The site on endoribonuclease YbeY from Phytoplasma poses a mixed chemical problem. Aromatic and aliphatic side chains lie among charged groups and polar backbone, so a binder must cover greasy surface while replacing the hydrogen bonds that water would otherwise supply.

Target sequence: MIIKIHNTTKQKIQNFKKILIYIFDFIEDTKKINVIFINNNKMQEMNFYYRQKNYPTDVLTFPNTNYDDYLGDIFISLTKVFEQAQKIGHSLEREVAFLVIHGYLHLKGYDDDTEQSLQEMIDIQEDILKKHNIV

Starting minibinder: MSEKIVFEKKKELPGAEALKKQIEYLLQKYDILLEDPEKTEEEKEKLKEQKEQEIREVIKNFKEKPENFKFIIFYARRRR

Folding the sequences together gives this model.
Amino acid sequence: MIIKIHNTTKQKIQNFKKILIYIFDFIEDTKKINVIFINNNKMQEMNFYYRQKNYPTDVLTFPNTNYDDYLGDIFISLTKVFEQAQKIGHSLEREVAFLVIHGYLHLKGYDDDTEQSLQEMIDIQEDILKKHNIV
Amino acid sequence: MSEKIVFEKKKELPGAEALKKQIEYLLQKYDILLEDPEKTEEEKEKLKEQKEQEIREVIKNFKEKPENFKFIIFYARRRR
Repeated sequence: MIIKIHNTTKQKIQNFKKILIYIFDFIEDTKKINVIFINNNKMQEMNFYYRQKNYPTDVLTFPNTNYDDYLGDIFISLTKVFEQAQKIGHSLEREVAFLVIHGYLHLKGYDDDTEQSLQEMIDIQEDILKKHNIV
Repeated sequence: MSEKIVFEKKKELPGAEALKKQIEYLLQKYDILLEDPEKTEEEKEKLKEQKEQEIREVIKNFKEKPENFKFIIFYARRRR
């Protein structure tokens, strides 16, 4: 699967780019996704505008209904990635991959509305991460 | 130690309000994409063309079936 990666932050993202391209090469999908790295200030601005929540979140996903070759856009706060990976005690690369795969599953029509459907999404995310030895 | 985090899925916005939000999102998306310092002037021009094309397609899709036009977002949801 083709993944287009954009960085608007001052952080180096080459390691995130490499791991995302590697993982998504194993996904059979003719459509593309955009992944856009932003900081917490931009994420808070977006989260307020679209959700009326005046705090940053870690991921926002916008389905594409206008182009046949793109599923949508996944915005990731690198600031939240750093905070959450440090708090949980796993790699930055694992956190980025977890969030991007989560956004991708939403774009494929998976939901997390129930405990069972959320656990199904988490199990898929964890299996992909284990298959590629991402810690 | 850990706190409960409950995120709500944003409900669908139908019709003309959804069109307005979709256009505002596209304007914001492309402003953000043009902030990438590694993009060449050629890549920036291509992004500006893509923006205009995407806006035209959104308006076309709205005009064809206004009642089916929706604006949707996803965000992380947690439960305990």

Structures and effects alike are computed, without experimental confirmation. Each candidate carries swaps in the binder and is compared with the reference, the best design so far. Because swaps arrive in groups, explanations are inferences.

Adding E24D+D36N+R78K to the binder should leave binding about the same. On helix 2, the shorter Asp24 preserves the hydrogen bond to target Tyr49. In the loops, Asn36 bonds to the backbone of target Asn7, and Lys78 trades a glancing contact with target Leu118 for a hydrogen bond to Gln84. These conservative changes bring no evident gain, and the starting design remains the reference.

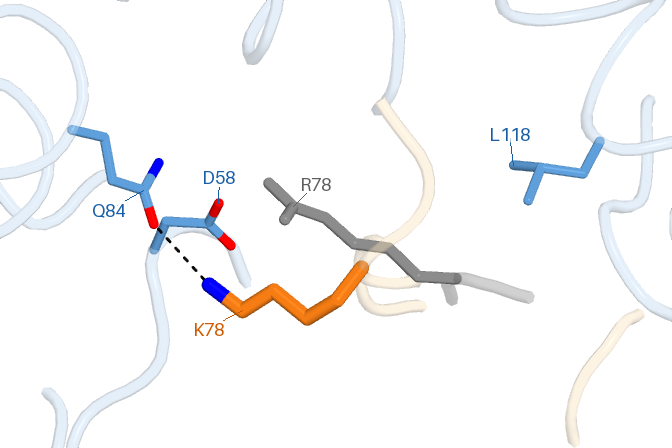
R78K is shown with target Asp58, Gln84 and Leu118, with the old side chain gray, the new one orange and target residues blue. In every panel, a dashed line is a polar contact in that particular model; the text goes by what most predictions agree on, which may be fewer bonds.

The modelled interface after E54Q+R77E is plausibly as stable as before. On helix 3, Gln54 loses the contacts with target Tyr67. In the C-terminal tail, Arg77 had bonded to the backbone of target Asp112 and Asp113; in a shifted pose, Glu77 instead pairs with target Arg51 and bonds to Tyr55. The new contacts may offset the old, and the reference stands.

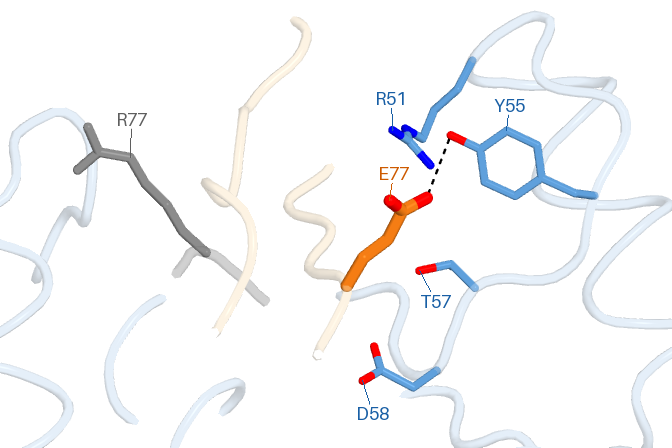
R77E is shown with target Arg51, Tyr55, Thr57 and Asp58, the old binder overlaid on the new pose.

I32Y+E54Q+Y75E likely makes the binder neither tighter nor looser than the reference, which is retained. Ile32 on helix 2 lies against target Thr8, Lys42, Met46 and Phe75. Tyrosine keeps the packing on Lys42 and Met46 and adds a hydrogen bond to target Glu45. Gln54 stays against target Tyr67, while Glu75 in the tail adds a salt bridge to the existing contact with target Arg51.

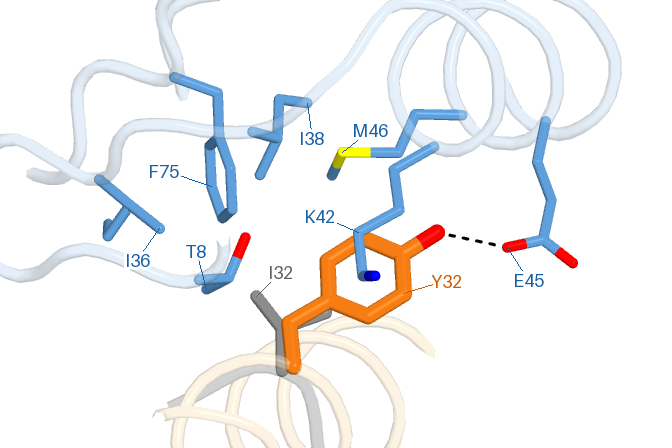
I32Y is shown with target Thr8, Lys42, Glu45, Met46 and Phe75.

Y25L+V58Y+R80K is predicted to reduce affinity and is dropped. Tyr25 on helix 2 rests against target Tyr50, Phe62 and Phe75 and hydrogen-bonds to Asp73. Leucine, lacking the ring and hydroxyl, keeps only Tyr50 and Phe62, which probably explains the loss. Tyr58 on helix 3 gains a hydrogen bond to target Asn64, and binder position 80 has no steady partner before or after.

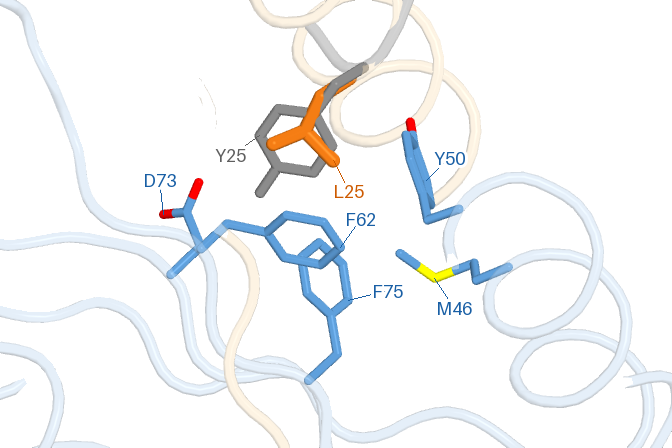
Y25L is shown with target Tyr50, Phe62, Asp73 and Phe75.

With V6F+K29A, predicted affinity worsens and the reference is unchanged. Lys29 on helix 2 forms a salt bridge with target Asp73, whereas alanine merely grazes target Phe75. Position 6 on helix 1 makes no lasting target contact in either form, so the missing charge pair is the likelier cause.

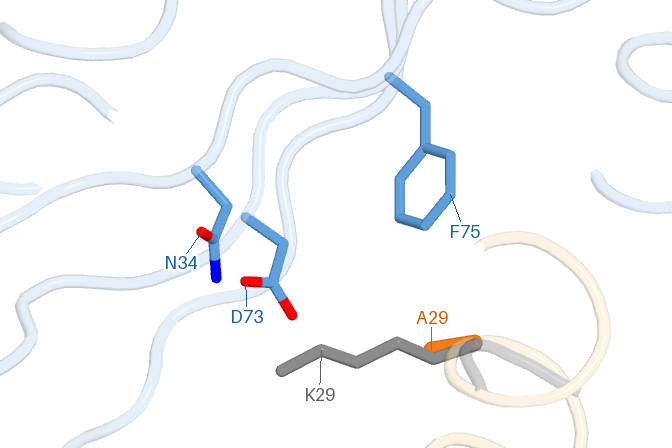
K29A is shown with target Asn34, Asp73 and Phe75.

Adding Y25G+E57Q+R77A should make binding much weaker, and the candidate is discarded. Glycine gives up nearly all of Tyr25's contacts and may also loosen helix 2. Ala77 exchanges the bonds to target Asp112 and Asp113 for a backbone bond to Asp58 and packing on His102. Position 57 on helix 3 only brushes target Asn66 either way. Together with the leucine variant, this points to Tyr25 as an anchor.

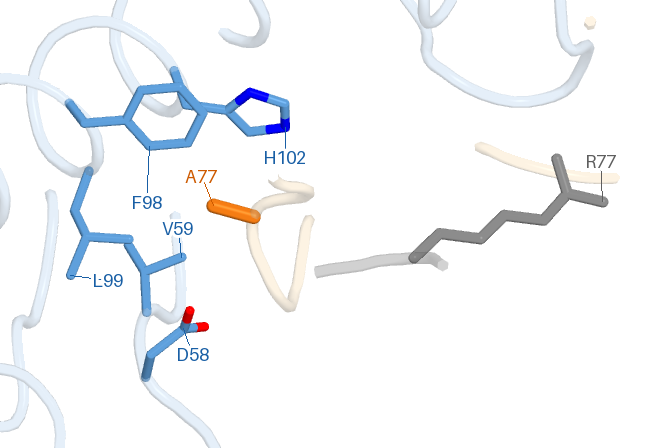
R77A is shown with target Asp58, Val59 and His102, the old binder overlaid on the new pose.

The modelled interface after D31A+Q50E+F74A is plausibly as stable as that of the reference, which stays. Position 31 has no steady partner, and Glu50 on helix 3 loses the hydrogen bond to target Tyr67. Phe74 in the tail had packed on target Thr61, Pro63 and His106, whereas alanine touches Phe62. The pose shifts, and binder Tyr75 takes over the backbone bond to Thr61 and the packing on Pro63, probably compensating.

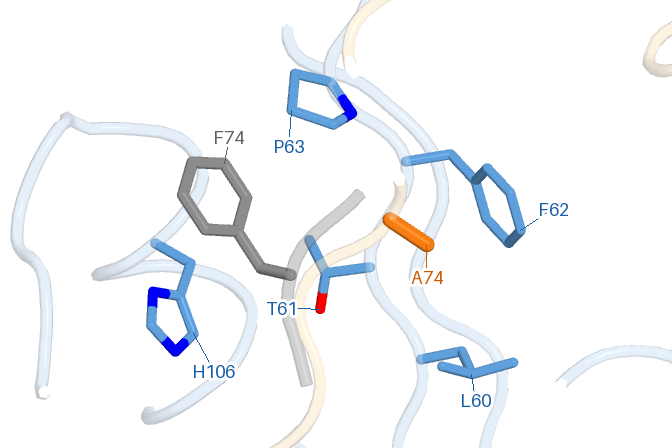
F74A is shown with target Thr61, Phe62, Pro63 and His106.

K10W+V58S+F71M likely leaves binding neither tighter nor looser and is not adopted. Position 10 on helix 1 stays clear of the target, and Ser58 loses most of valine's contact with target Asn66. Met71 gives up the aromatic packing on target Tyr50 and Phe62, but the pose shifts and binder Phe74 reaches Tyr50 and Arg51. Again, one tail ring appears to substitute for another.

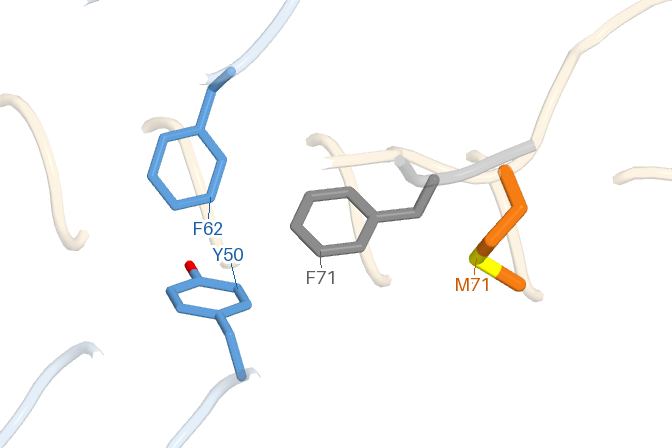
F71M is shown with target Tyr50 and Phe62.

I32Q+E54L is expected to reduce affinity and is set aside. Gln32 retains only target Lys42 from isoleucine's patch, a polar amide being a poor partner for Met46 and Phe75. Leu54 loses the contacts with target Tyr67. Since Gln54 also lost them in a candidate with no predicted penalty, reduced nonpolar packing at position 32 is the more plausible cause.

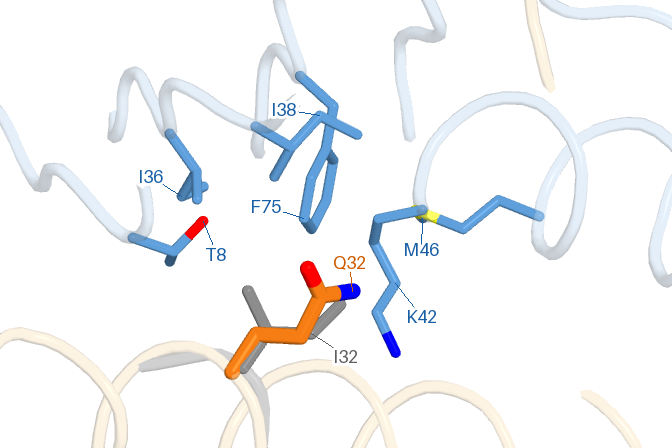
I32Q is shown with target Thr8, Lys42, Met46 and Phe75.

With K29N+Q50K, predicted affinity falls sharply and the reference holds. Asn29 still hydrogen-bonds to target Asp73 but cannot form a salt bridge. Lys50 loses the bond to target Tyr67 and only skims Tyr70, and the pose shifts. Glu50 lost that bond without an evident net cost, which directs suspicion to position 29, although the lysine at 50 may contribute.

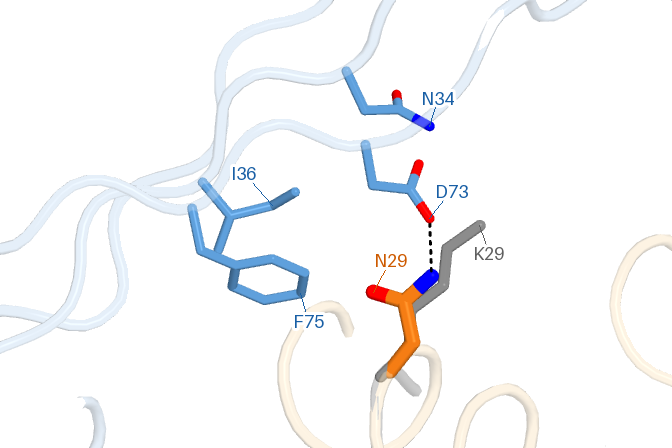
K29N is shown with target Asn34, Asp73 and Phe75.

Adding K11E+Q53Y+I73K should make binding tighter, and this candidate becomes the reference. Position 11 on helix 1 has no steady contact, while Tyr53 on helix 3 offers a ring to target Tyr67, where glutamine had packed. Lys73 leaves isoleucine's site on target Tyr50, Arg51 and Phe62 for Pro63. In the shifted pose, binder Gln22 and Asn61 bond to target Asn66, and the tail settles differently, with Arg77 pairing with target Asp58 and Arg80 with Glu115. This rearrangement may underlie the gain, but no swap can be credited alone.

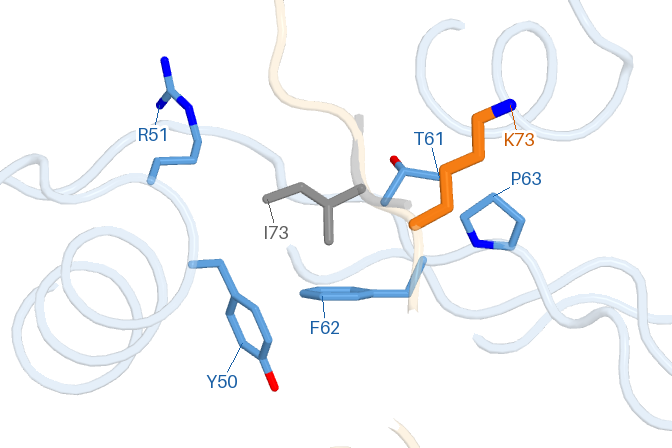
I73K is shown with target Tyr50, Arg51, Phe62 and Pro63.

The modelled interface after L33F+R78M is plausibly less stable, so neither swap is kept. On helix 2, Phe33 preserves leucine's packing on target His6 and Ile36 and adds Asn34. Arg78 now lies along target Asp112, Asp113, Thr114 and Leu118 and bonds to the backbone there, whereas methionine rests on Tyr55 instead. Losing a cationic hydrogen-bond donor beside this acidic loop probably accounts for the decline.

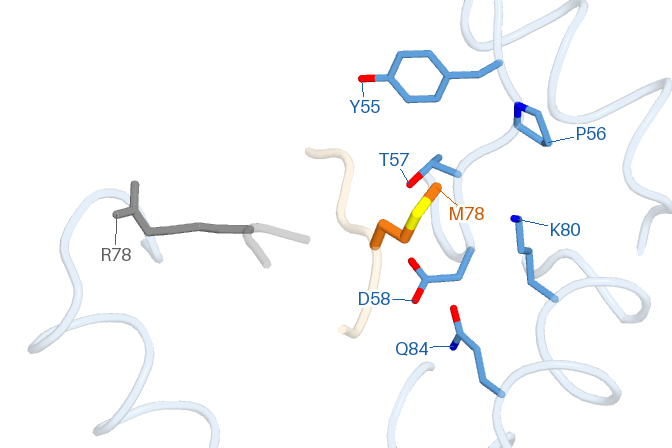
R78M is shown with target Tyr55, Thr57 and Asp58, the old binder overlaid on the new pose.

K29N+K73F+R80Y likely makes the binder far looser than the reference and is dropped. Asn29 again forfeits the salt bridge to target Asp73. As the pose shifts, Phe73 moves from target Pro63 to Tyr50, Arg51, Leu60 and Phe62. Tyr80 gives up arginine's contacts with target Glu115, Leu118 and Gln119 and lies against Lys87. The added packing apparently cannot repay the lost charge pairs.

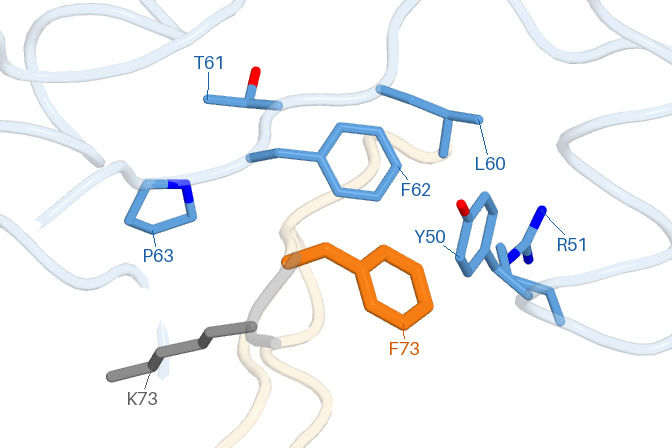
K73F is shown with target Tyr50, Arg51, Leu60, Phe62 and Pro63.

Q50E+Y75W+R80Q is predicted to reduce affinity, leaving the reference in place. Glu50 loses the hydrogen bond to target Tyr67. Trp75 keeps the backbone bond to target Thr61 and the packing on His106, but leaves Pro63. Neutral Gln80 finds no steady partner, and the lost salt bridge to target Glu115 is a plausible contributor.

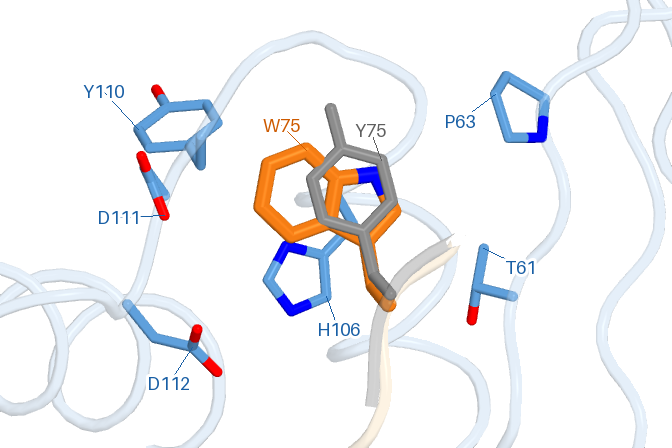
Y75W is shown with target Thr61, Pro63 and His106.

With Y53E+R77E+R80Q, predicted affinity worsens, and the swaps are discarded. Glu53 lets go of target Tyr67, and Gln80 is again unpaired. In a shifted pose, Glu77 returns to target Arg51 and Tyr55, surrendering arginine's salt bridge to Asp58 and its packing on Val59, Leu99 and His102. This charge reversal was tolerated earlier, but here it displaces a better-seated arginine and comes with other losses.

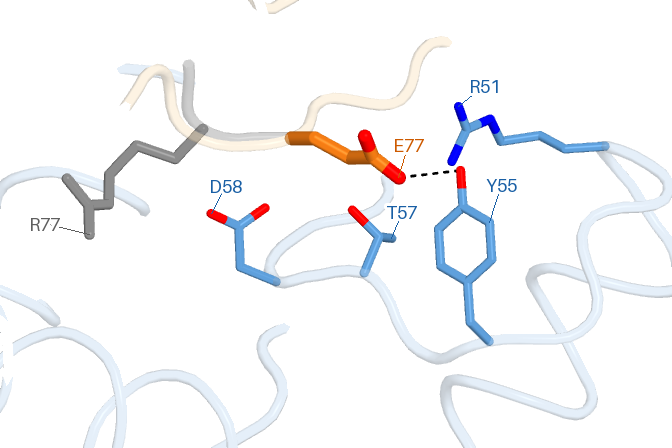
R77E is shown with target Arg51, Tyr55, Thr57 and Asp58, the old binder overlaid on the new pose.

Adding V6F+L33M should make binding tighter, and the candidate becomes the reference. Phe6 still has no steady target contact, and Met33 covers target His6 and Ile36 as leucine did, so their own contacts do not explain the gain. Flexible methionine may let neighbouring residues settle: binder Glu35 now meets target Thr8, Asp36 bonds to the Asn7 backbone, and Lys39 bonds to His6. Lys73 loses its contact with target Pro63.

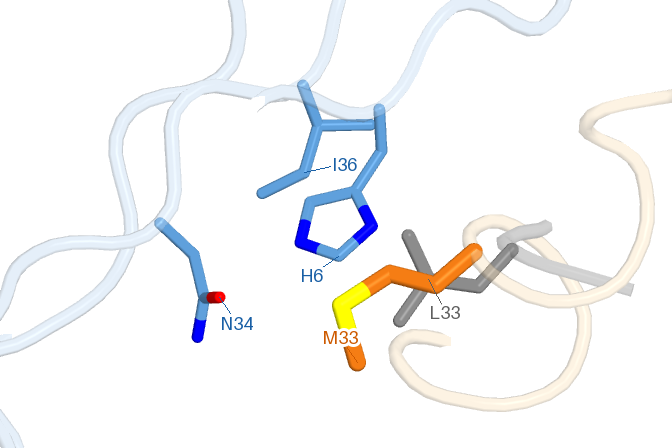
L33M is shown with target His6, Asn34 and Ile36.

This design, carrying V6F+K11E+L33M+Q53Y+I73K, is the best overall. It is predicted to bind far better than the start, with a confidently modelled interface.

Final binder: MSEKIFFEKKEELPGAEALKKQIEYLLQKYDIMLEDPEKTEEEKEKLKEQKEYEIREVIKNFKEKPENFKFIKFYARRRR

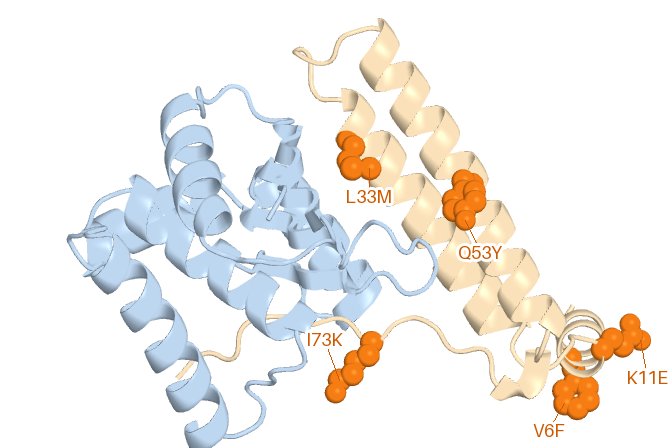
The final complex is shown with the target pale blue, the binder pale orange and the side chains that differ from the start as orange spheres.

For this target, the predictions favor a binder anchored through helix 2. Tyrosine at binder position 25 covers target Tyr50, Phe62 and Phe75 and bonds to Asp73, which also pairs with lysine at 29. Position 32 suits a large, mostly nonpolar side chain against target Lys42 and Phe75, and 33 suits methionine against His6 and Ile36. On helix 3, the favored design places tyrosine at 53 against target Tyr67.

In the tail, the predictions favor lysine at 73, with Phe74 on target Tyr50, Arg51 and Phe62, and Tyr75 on Pro63 and His106 with its backbone bonded to Thr61. In that arrangement, arginines at 77 to 80 complement target Asp58, Asp112, Asp113 and Glu115. The changes to avoid, each seen only alongside other swaps, are shrinking Tyr25, neutralizing Lys29, placing a polar amide at 32, and removing the tail's positive charges once they have acidic partners.